# Recognising a helix and a strand on ParE

A binder that spans a helix and a β-strand has two kinds of chemistry to accommodate: nonpolar side chains, and polar groups that give up their bonds to water when covered. A site on the plasmid stabilization system protein ParE, from unclassified Bosea, posed this problem for an 80-residue minibinder. All structures and binding outcomes described here were predicted by computation, and none was measured.

Target sequence: MTAADGVIRRIVAKIALAAEQPGIGAPRPELSQTSRILIEGRYVAIYEPQANGVLVLAVIHGMREPGTWL

Starting binder: MEVSEFRLRLGGVRVRARLIRYPRRGRYLLVLYNEDDPDGTALYVQIFDVDDDGDLTSRRRSRPGATPAEVERYEREAAR

This is the structural model for those sequences.
Amino acid sequence: MTAADGVIRRIVAKIALAAEQPGIGAPRPELSQTSRILIEGRYVAIYEPQANGVLVLAVIHGMREPGTWL
Amino acid sequence: MEVSEFRLRLGGVRVRARLIRYPRRGRYLLVLYNEDDPDGTALYVQIFDVDDDGDLTSRRRSRPGATPAEVERYEREAAR
């Protein structure tokens, strides 16, 4: 397993945690009224909470244009 | 090409994650499937590039609900 495998798995695991604990993500209303972000290391996951889970919108490197991640 | 799978829950949704590594191209493809969806649509598809420092950057991602045909196009692009 490469380091990149581990990063991707950790990001996905953190999104799963956010589905159970909605308060760990930060709102990003400039993206949409429901968008939230999570940070894992250098990476940002963008998601929307759903009634039965989350909708993953993006996984991006946070050092690239941090104010315009979409 | 190396394929791994792992399972997790996104709330009430059982997810099968497929992670495909293309070592000659320096790319990964991540696909998230709902295990209970018989239609085979993907919840999420993303291609990552791996840079020289080992960092991942987004190359391309789907909108939610990618069809099997759309996933196949992502596979072709990642392998290109």

In the starting model, the binder's first three strands lay mainly against the target helix bearing Ile8, Val12 and Ala16. Its fourth and fifth strands and the following loop met the target strand around Val59. Each candidate carried several binder substitutions and was compared with the working design, the best up to that point.

## The helix face and adjoining strand

The first candidate, p.Leu10Phe with p.Tyr44Phe, ranked better than the start. Binder Phe10 kept leucine's contacts with target Ile15, Ala16 and Val54 and also reached Val12 and Val56, suggesting that the ring better filled the space between helix and strand. Binder Phe44 exchanged tyrosine's hydrogen bond to the target Val59 backbone for packing against that residue. Both substitutions entered the working design.

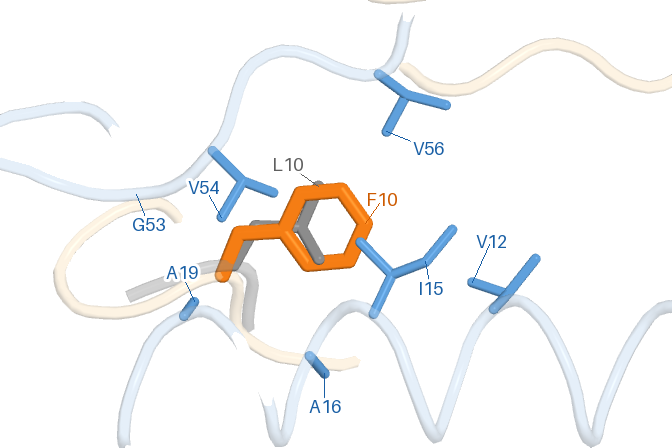
The p.Leu10Phe substitution, old side chain gray and new orange, with target Val12, Ile15, Ala16, Val54 and Val56 in blue. Throughout, dashed lines are the polar contacts of just the one model drawn; the text goes by what most predictions agree on, which may be fewer bonds.

With p.Leu8Asp and p.Asp51Glu, computed binding went down sharply. Binder Leu8 had rested on target Val12 and Ala16, whereas aspartate lay against Ala13 and Ala16, and binder Phe10 lost target Val12 and Ile15. Binder Glu51 preserved a salt bridge to target Arg64, so the charge on the nonpolar helix face seemed the likelier cost. Neither was kept.

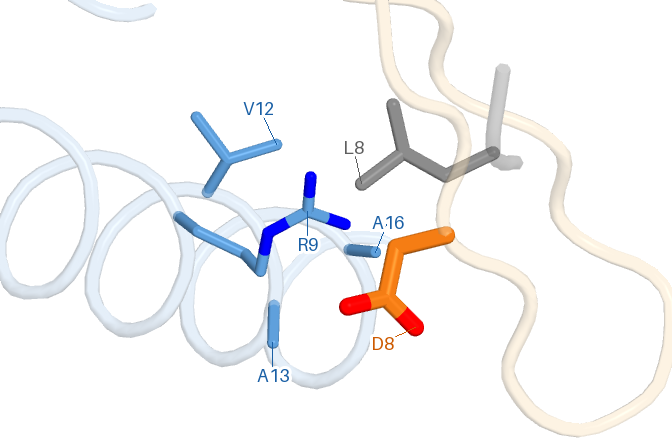
The p.Leu8Asp substitution beside target Arg9, Val12, Ala13 and Ala16.

The pair p.Ser58Pro and p.Thr67Ser was predicted to boost binding. Binder Ser58 had made a backbone hydrogen bond with target Glu65; proline instead settled against target Tyr43, Val59, Ile60 and His61. Binder position 67 had no lasting contact before or after, which pointed to the compact, nonpolar proline ring as the probable benefit. Both were carried forward.

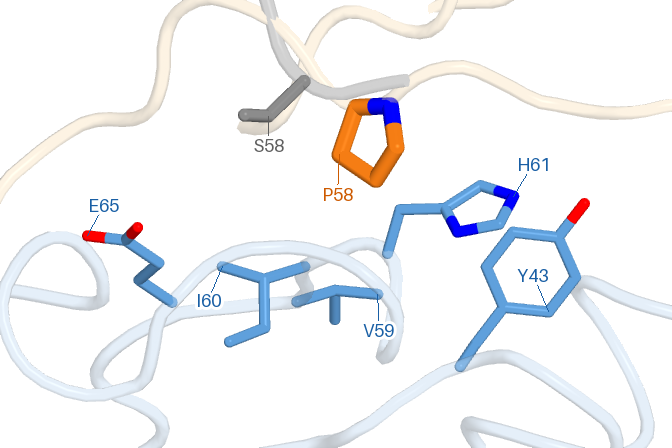
The p.Ser58Pro substitution with target Tyr43, Val59, Ile60, His61 and Glu65.

## Across the binder's sheet

Combining p.Arg21Leu with p.Leu32Ile made predicted binding much weaker. Binder Arg21 had touched target Thr2, and binder Leu32 target Val12, but neither replacement held its contact. Shorter reach at one position and altered branching at the other may have been responsible. The working design stood.

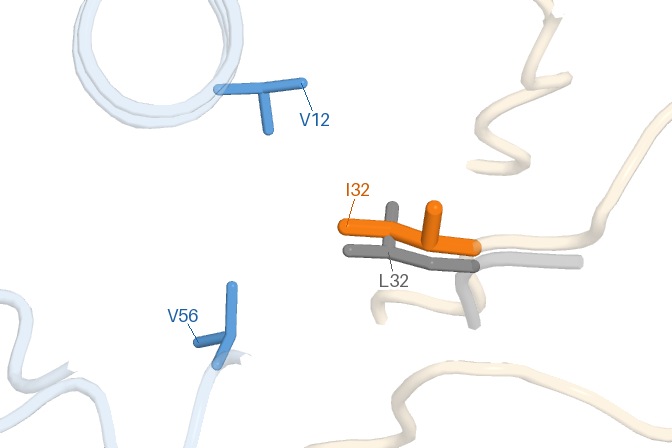
The p.Leu32Ile substitution near target Val12 and Val56.

A candidate bearing p.Arg9Lys and p.Phe44Leu ranked far worse and was dropped. Binder Arg9 had only grazed target Ala16, while binder Phe44 had covered target Val56, Ala58 and Val59. Losing that broad ring was a plausible cause, although the variant could not be placed reliably on ParE.

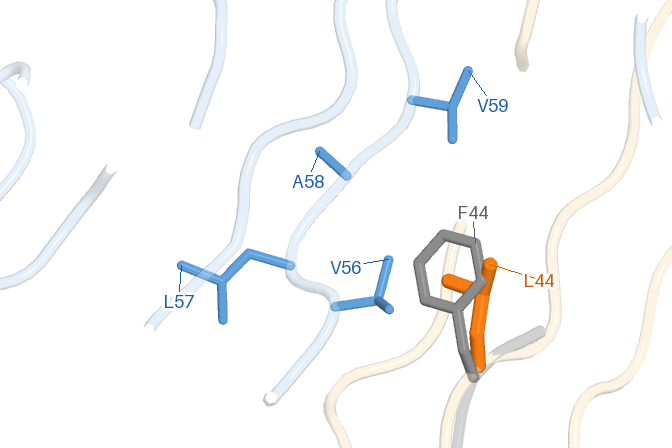
The p.Phe44Leu substitution, overlaid on the earlier pose, with target Val56 through Val59.

Together, p.Phe6Asn, p.Gly11Ile, p.Phe44Tyr and p.Gln46Arg were predicted to diminish binding greatly. They removed the binder ring lying on target Arg9 and Val12 and the glutamine bonded to the target Val59 backbone, while enlarging a loop glycine and restoring the starting tyrosine. The resulting pose was too uncertain to separate these effects, and none was retained.

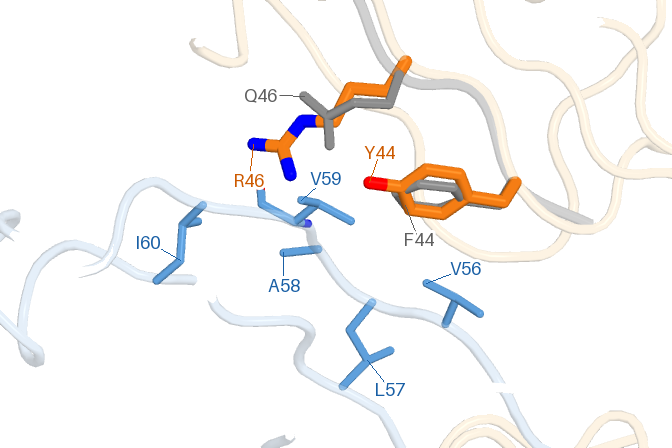
The p.Phe44Tyr and p.Gln46Arg substitutions, overlaid on the earlier pose, with target Val56 through Ile60.

After p.Ser4Asn and p.Tyr28Phe, computed binding went far down. Binder Ser4 had hydrogen-bonded to target Arg9, which asparagine merely brushed. Binder Phe28 still covered target Ala4, Asp5 and Ile8 but lacked tyrosine's bond to Thr2. One or both hydroxyls therefore appeared useful at this polar end of the helix, and both stayed.

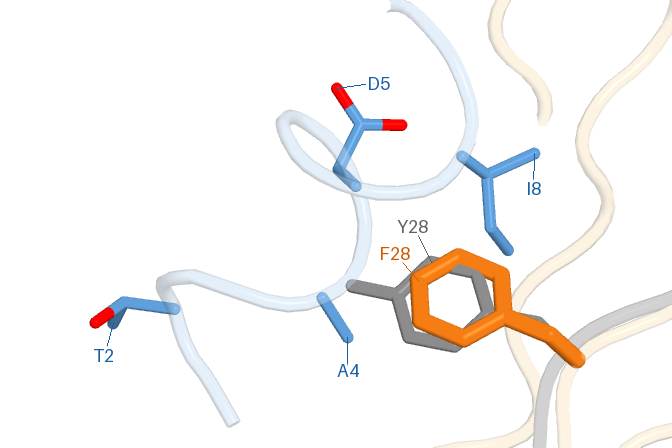
The p.Tyr28Phe substitution beside target Thr2, Ala4, Asp5 and Ile8.

The set p.Leu8Phe, p.Arg9Tyr, p.Leu32Glu and p.Asp55Glu ranked much worse and was discarded. Both binder leucines had contacted target Val12, and binder Asp55 had formed a salt bridge with target Arg42 and hydrogen bonds with Tyr43 and His61. Extra bulk and charge near the valine might have interfered, but no dependable model of the complex emerged.

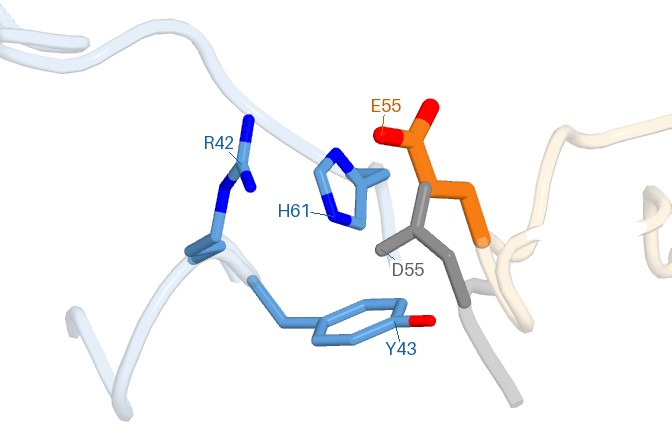
The p.Asp55Glu substitution with target Arg42, Tyr43 and His61.

## The binder's loops and neighbouring strands

Predicted binding was weaker with p.Pro58Tyr and p.Arg61Leu. Binder Tyr58 only skimmed target Val59, Ile60 and Arg64, a looser fit than proline's. Binder Arg61 had touched target Ala58 and hydrogen-bonded to the backbones of Leu57 and Trp69, whereas leucine found no stable partner. The pair was set aside.

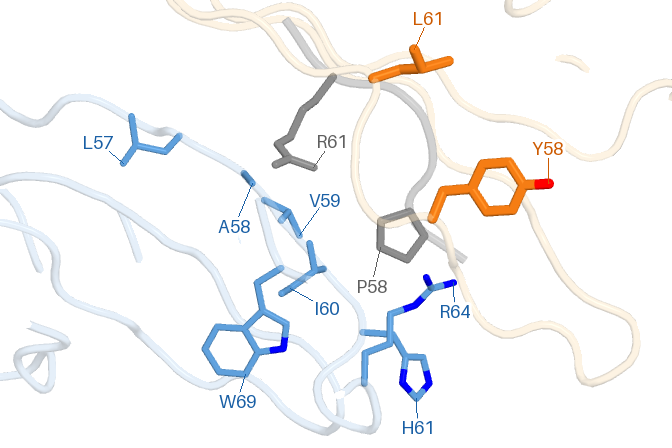
The p.Pro58Tyr and p.Arg61Leu substitutions with target Leu57 through His61, Arg64 and Trp69.

The candidate with p.Phe10Leu and p.Arg61Tyr ranked worse. Binder Leu10 no longer reached target Val12, and binder Leu30 and Leu32 also lost it. Binder Tyr61 stayed against target Ala58 without arginine's hydrogen bonds. Either change could have contributed, and neither was adopted.

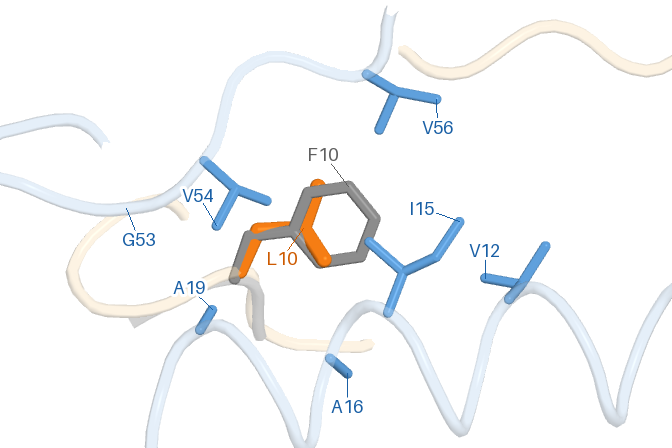
The p.Phe10Leu substitution among target Val12, Ile15, Ala16 and Val54.

Introducing p.Gly12Leu and p.Leu56Phe sent computed binding steeply down. The contacts explained little: binder Leu12 still made a backbone hydrogen bond with target Asn52, and binder Phe56 retained target Ala4, Val7, Ile8 and Tyr43. Loop strain or crowding by the larger ring remained possibilities. The working design was unchanged.

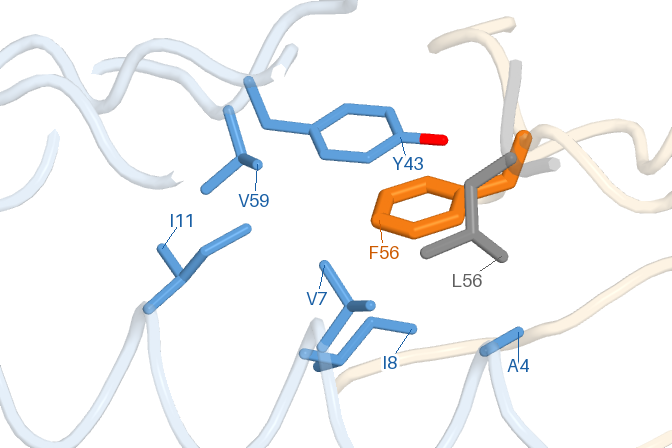
The p.Leu56Phe substitution among target Ala4, Val7, Ile8 and Tyr43.

For p.Gly11Glu with p.Leu30Phe, predicted binding was far weaker, and the pair was rejected. Binder Gly11 had lightly touched target Ala19, Glu20, Asn52 and Gly53, while binder Leu30 sat on target Ile8 and Val12. Repulsion from target Glu20 or crowding at the helix was conceivable, though there was no trustworthy pose to inspect.

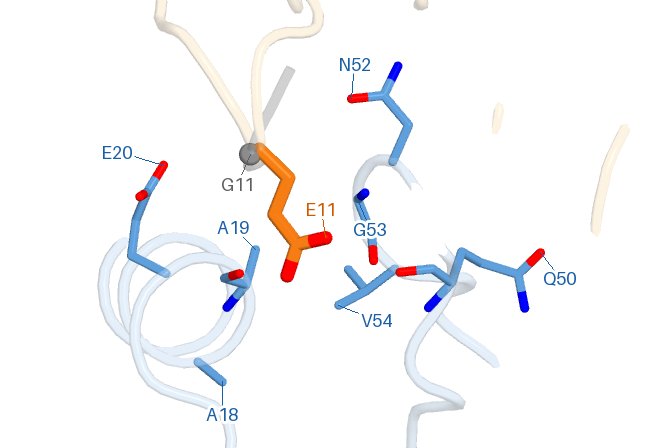
The p.Gly11Glu substitution, overlaid on the earlier pose, near target Ala19, Glu20, Asn52 and Gly53.

A combination of p.Phe10Leu, p.Phe44Leu, p.Pro58Ser and p.Pro64Arg ranked far worse and was not kept. Binder Leu10 lost target Val12, and binder Leu44 scarcely reached the target strand. Binder Ser58 regained its bond with target Glu65, while binder Arg64 traded proline's contacts with target Leu55 and Leu57 for a salt bridge to Glu48. The polar gains apparently could not repay the lost packing.

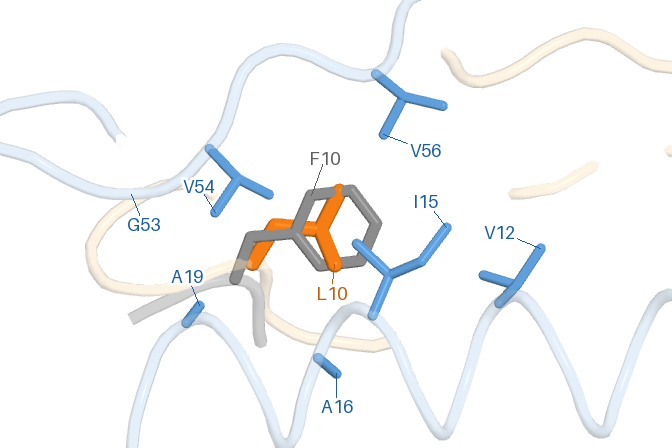
The p.Phe10Leu substitution with target Val12, Ile15, Ala16, Val54 and Val56.

Computed binding went down heavily with p.Phe10Leu, p.Phe44Leu, p.Pro58Val and p.Arg61Phe. These replaced binder rings that had covered target Val12, Val56 and Ile60, along with the arginine that bonded to the target backbone. Cumulative losses seemed likely, but the new arrangement was unresolved. The working design remained.

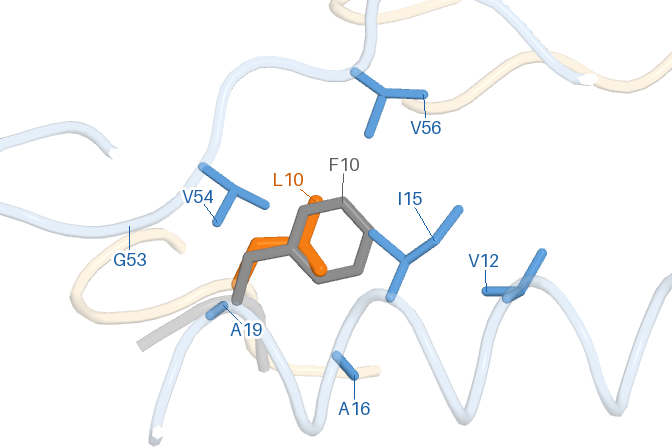
The p.Phe10Leu substitution near target Val12, Ala16, Ala19 and Val54.

The substitutions p.Phe44Leu, p.Pro58Val, p.Ser62Ala and p.Pro64Glu were predicted to diminish binding severely and were left behind. Binder Ser62 had hardly engaged target Leu57, but the other residues had lined the target strand between Leu55 and His61. No credible pose resulted, perhaps because ring packing was removed and a charge was introduced near the target's leucines.

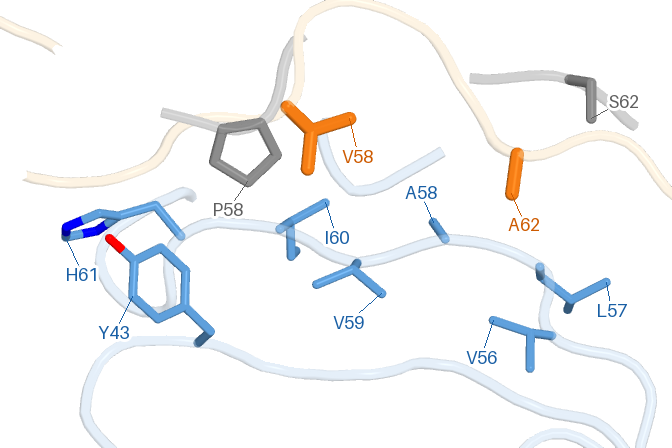
The p.Pro58Val and p.Ser62Ala substitutions, overlaid on the earlier pose, with target Tyr43 and Val56 through His61.

With p.Arg60Leu, p.Arg61Pro, p.Ser62Ala and p.Gly65Leu, predicted binding was stronger. Binder positions 60 and 65, previously without lasting contacts, now placed leucines on target Ile60 and Leu55 respectively, and binder Ala62 met target Ala58. Binder Pro61 gave up arginine's contacts, though it may have stiffened the loop. Wider nonpolar coverage seemed to outweigh the lost hydrogen bonds, and the whole set joined the working design.

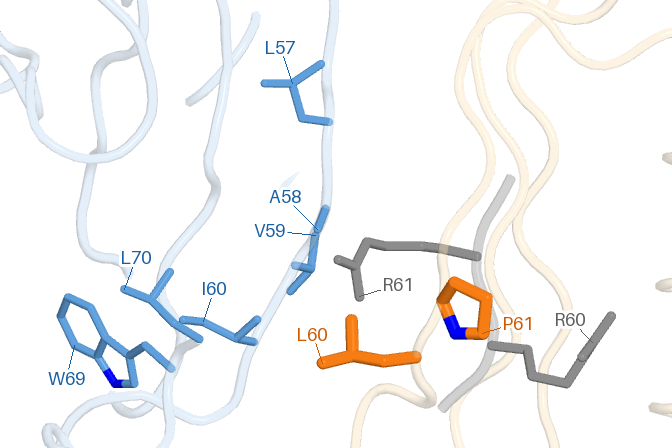
The p.Arg61Pro and p.Arg60Leu substitutions with target Leu57 through Ile60, Trp69 and Leu70.

## Both sides of the interface

The candidate carrying p.Ser4Ala, p.Phe10Leu, p.Gln46Asn and p.Leu60Val ranked much worse than this working design and was dropped. Every replacement was smaller and apparently fell short. Binder Ala4 and Asn46 lost the hydrogen bonds to target Arg9 and the Val59 backbone, respectively. Binder Leu10 lost target Val12 and Val56, and binder Val60 only brushed target Ile60.

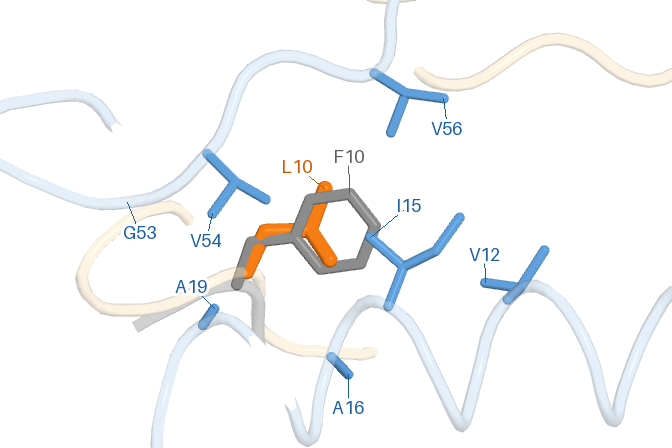
The p.Phe10Leu substitution beside target Val12, Ile15, Val54 and Val56.

Predicted binding became far weaker with p.Phe6Leu, p.Gln46Asp, p.Pro58Met and p.Ala62Arg, so none was kept. Binder Phe6 had covered target Arg9 and Val12, while the others had met the target strand from Ala58 to His61. A charged aspartate side chain cannot donate a hydrogen bond as glutamine can, and arginine needs more room than alanine, but an uncertain pose left these explanations tentative.

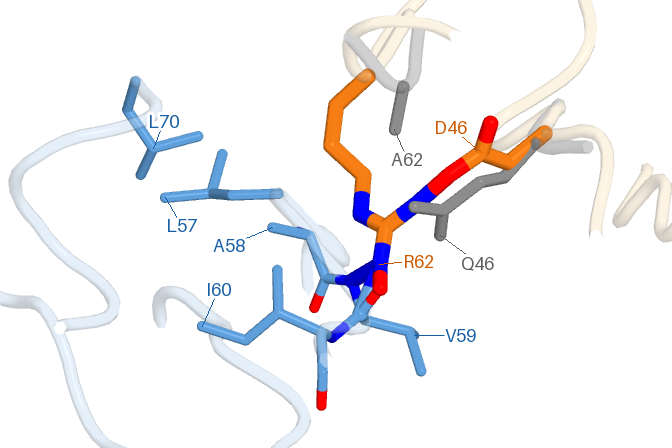
The p.Ala62Arg and p.Gln46Asp substitutions with target Leu57 through Ile60 and Leu70.

When p.Leu8Lys, p.Gly11Leu, p.Tyr28Ile and p.Asp55Glu were combined, computed binding went down greatly. The set put a charge where binder Leu8 had met target Val12 and Ala16, and removed the tyrosine bonded to target Thr2. It also enlarged a loop glycine and lengthened the acid paired with target Arg42 and Arg64. Without a reliable pose the cause stayed open, and the candidate was discarded.

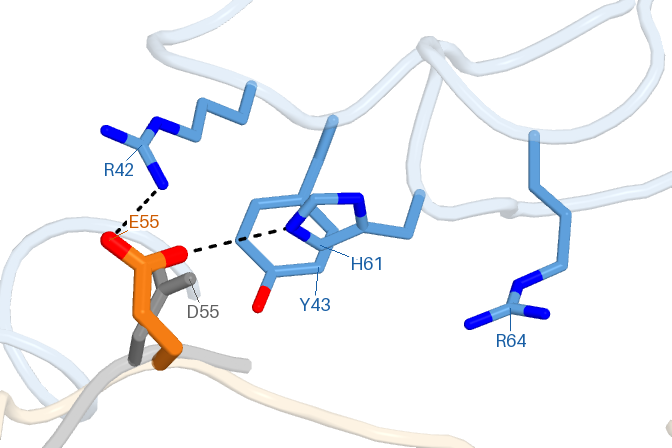
The p.Asp55Glu substitution near target Arg42, Tyr43, His61 and Arg64.

## The whole interface

The best design overall carried p.Leu10Phe, p.Tyr44Phe, p.Ser58Pro, p.Arg60Leu, p.Arg61Pro, p.Ser62Ala, p.Gly65Leu and p.Thr67Ser. It ranked far better than the start, and its interface was predicted with confidence.

Final binder: MEVSEFRLRFGGVRVRARLIRYPRRGRYLLVLYNEDDPDGTALFVQIFDVDDDGDLTPRLPARPLASPAEVERYEREAAR

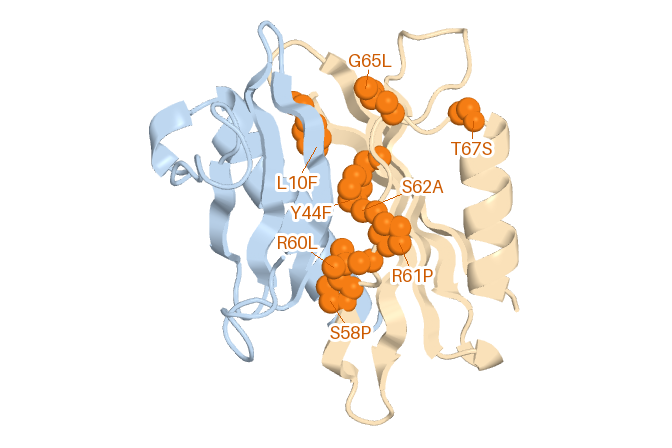
The final complex, with the target pale blue, the binder pale orange and side chains that differ from the start as orange spheres.

Since no substitution was tried alone, preferences at individual positions remained inferences. Along the target helix, the predictions favored nonpolar cover from binder Phe6, Leu8, Leu30 and Leu56, with aromatic Phe10 bridging to the strand. Along the target strand, they favored an aromatic ring at binder position 44, proline at 58 and 64, leucine at 60 and 65, and a small residue at 62.

They also favored keeping polar partners of suitable reach: binder Ser4 for target Arg9, binder Tyr28 for target Thr2, binder Gln46 for the target Val59 backbone, and binder Asp55 for target Arg42 and Arg64. The changes to avoid, judging by the lower-ranked candidates, were placing charges near target Val12, shrinking binder Phe10 or Phe44, enlarging binder Gly11, Gly12, Leu30 or Leu56, and giving up hydrogen bonds with little new packing in return.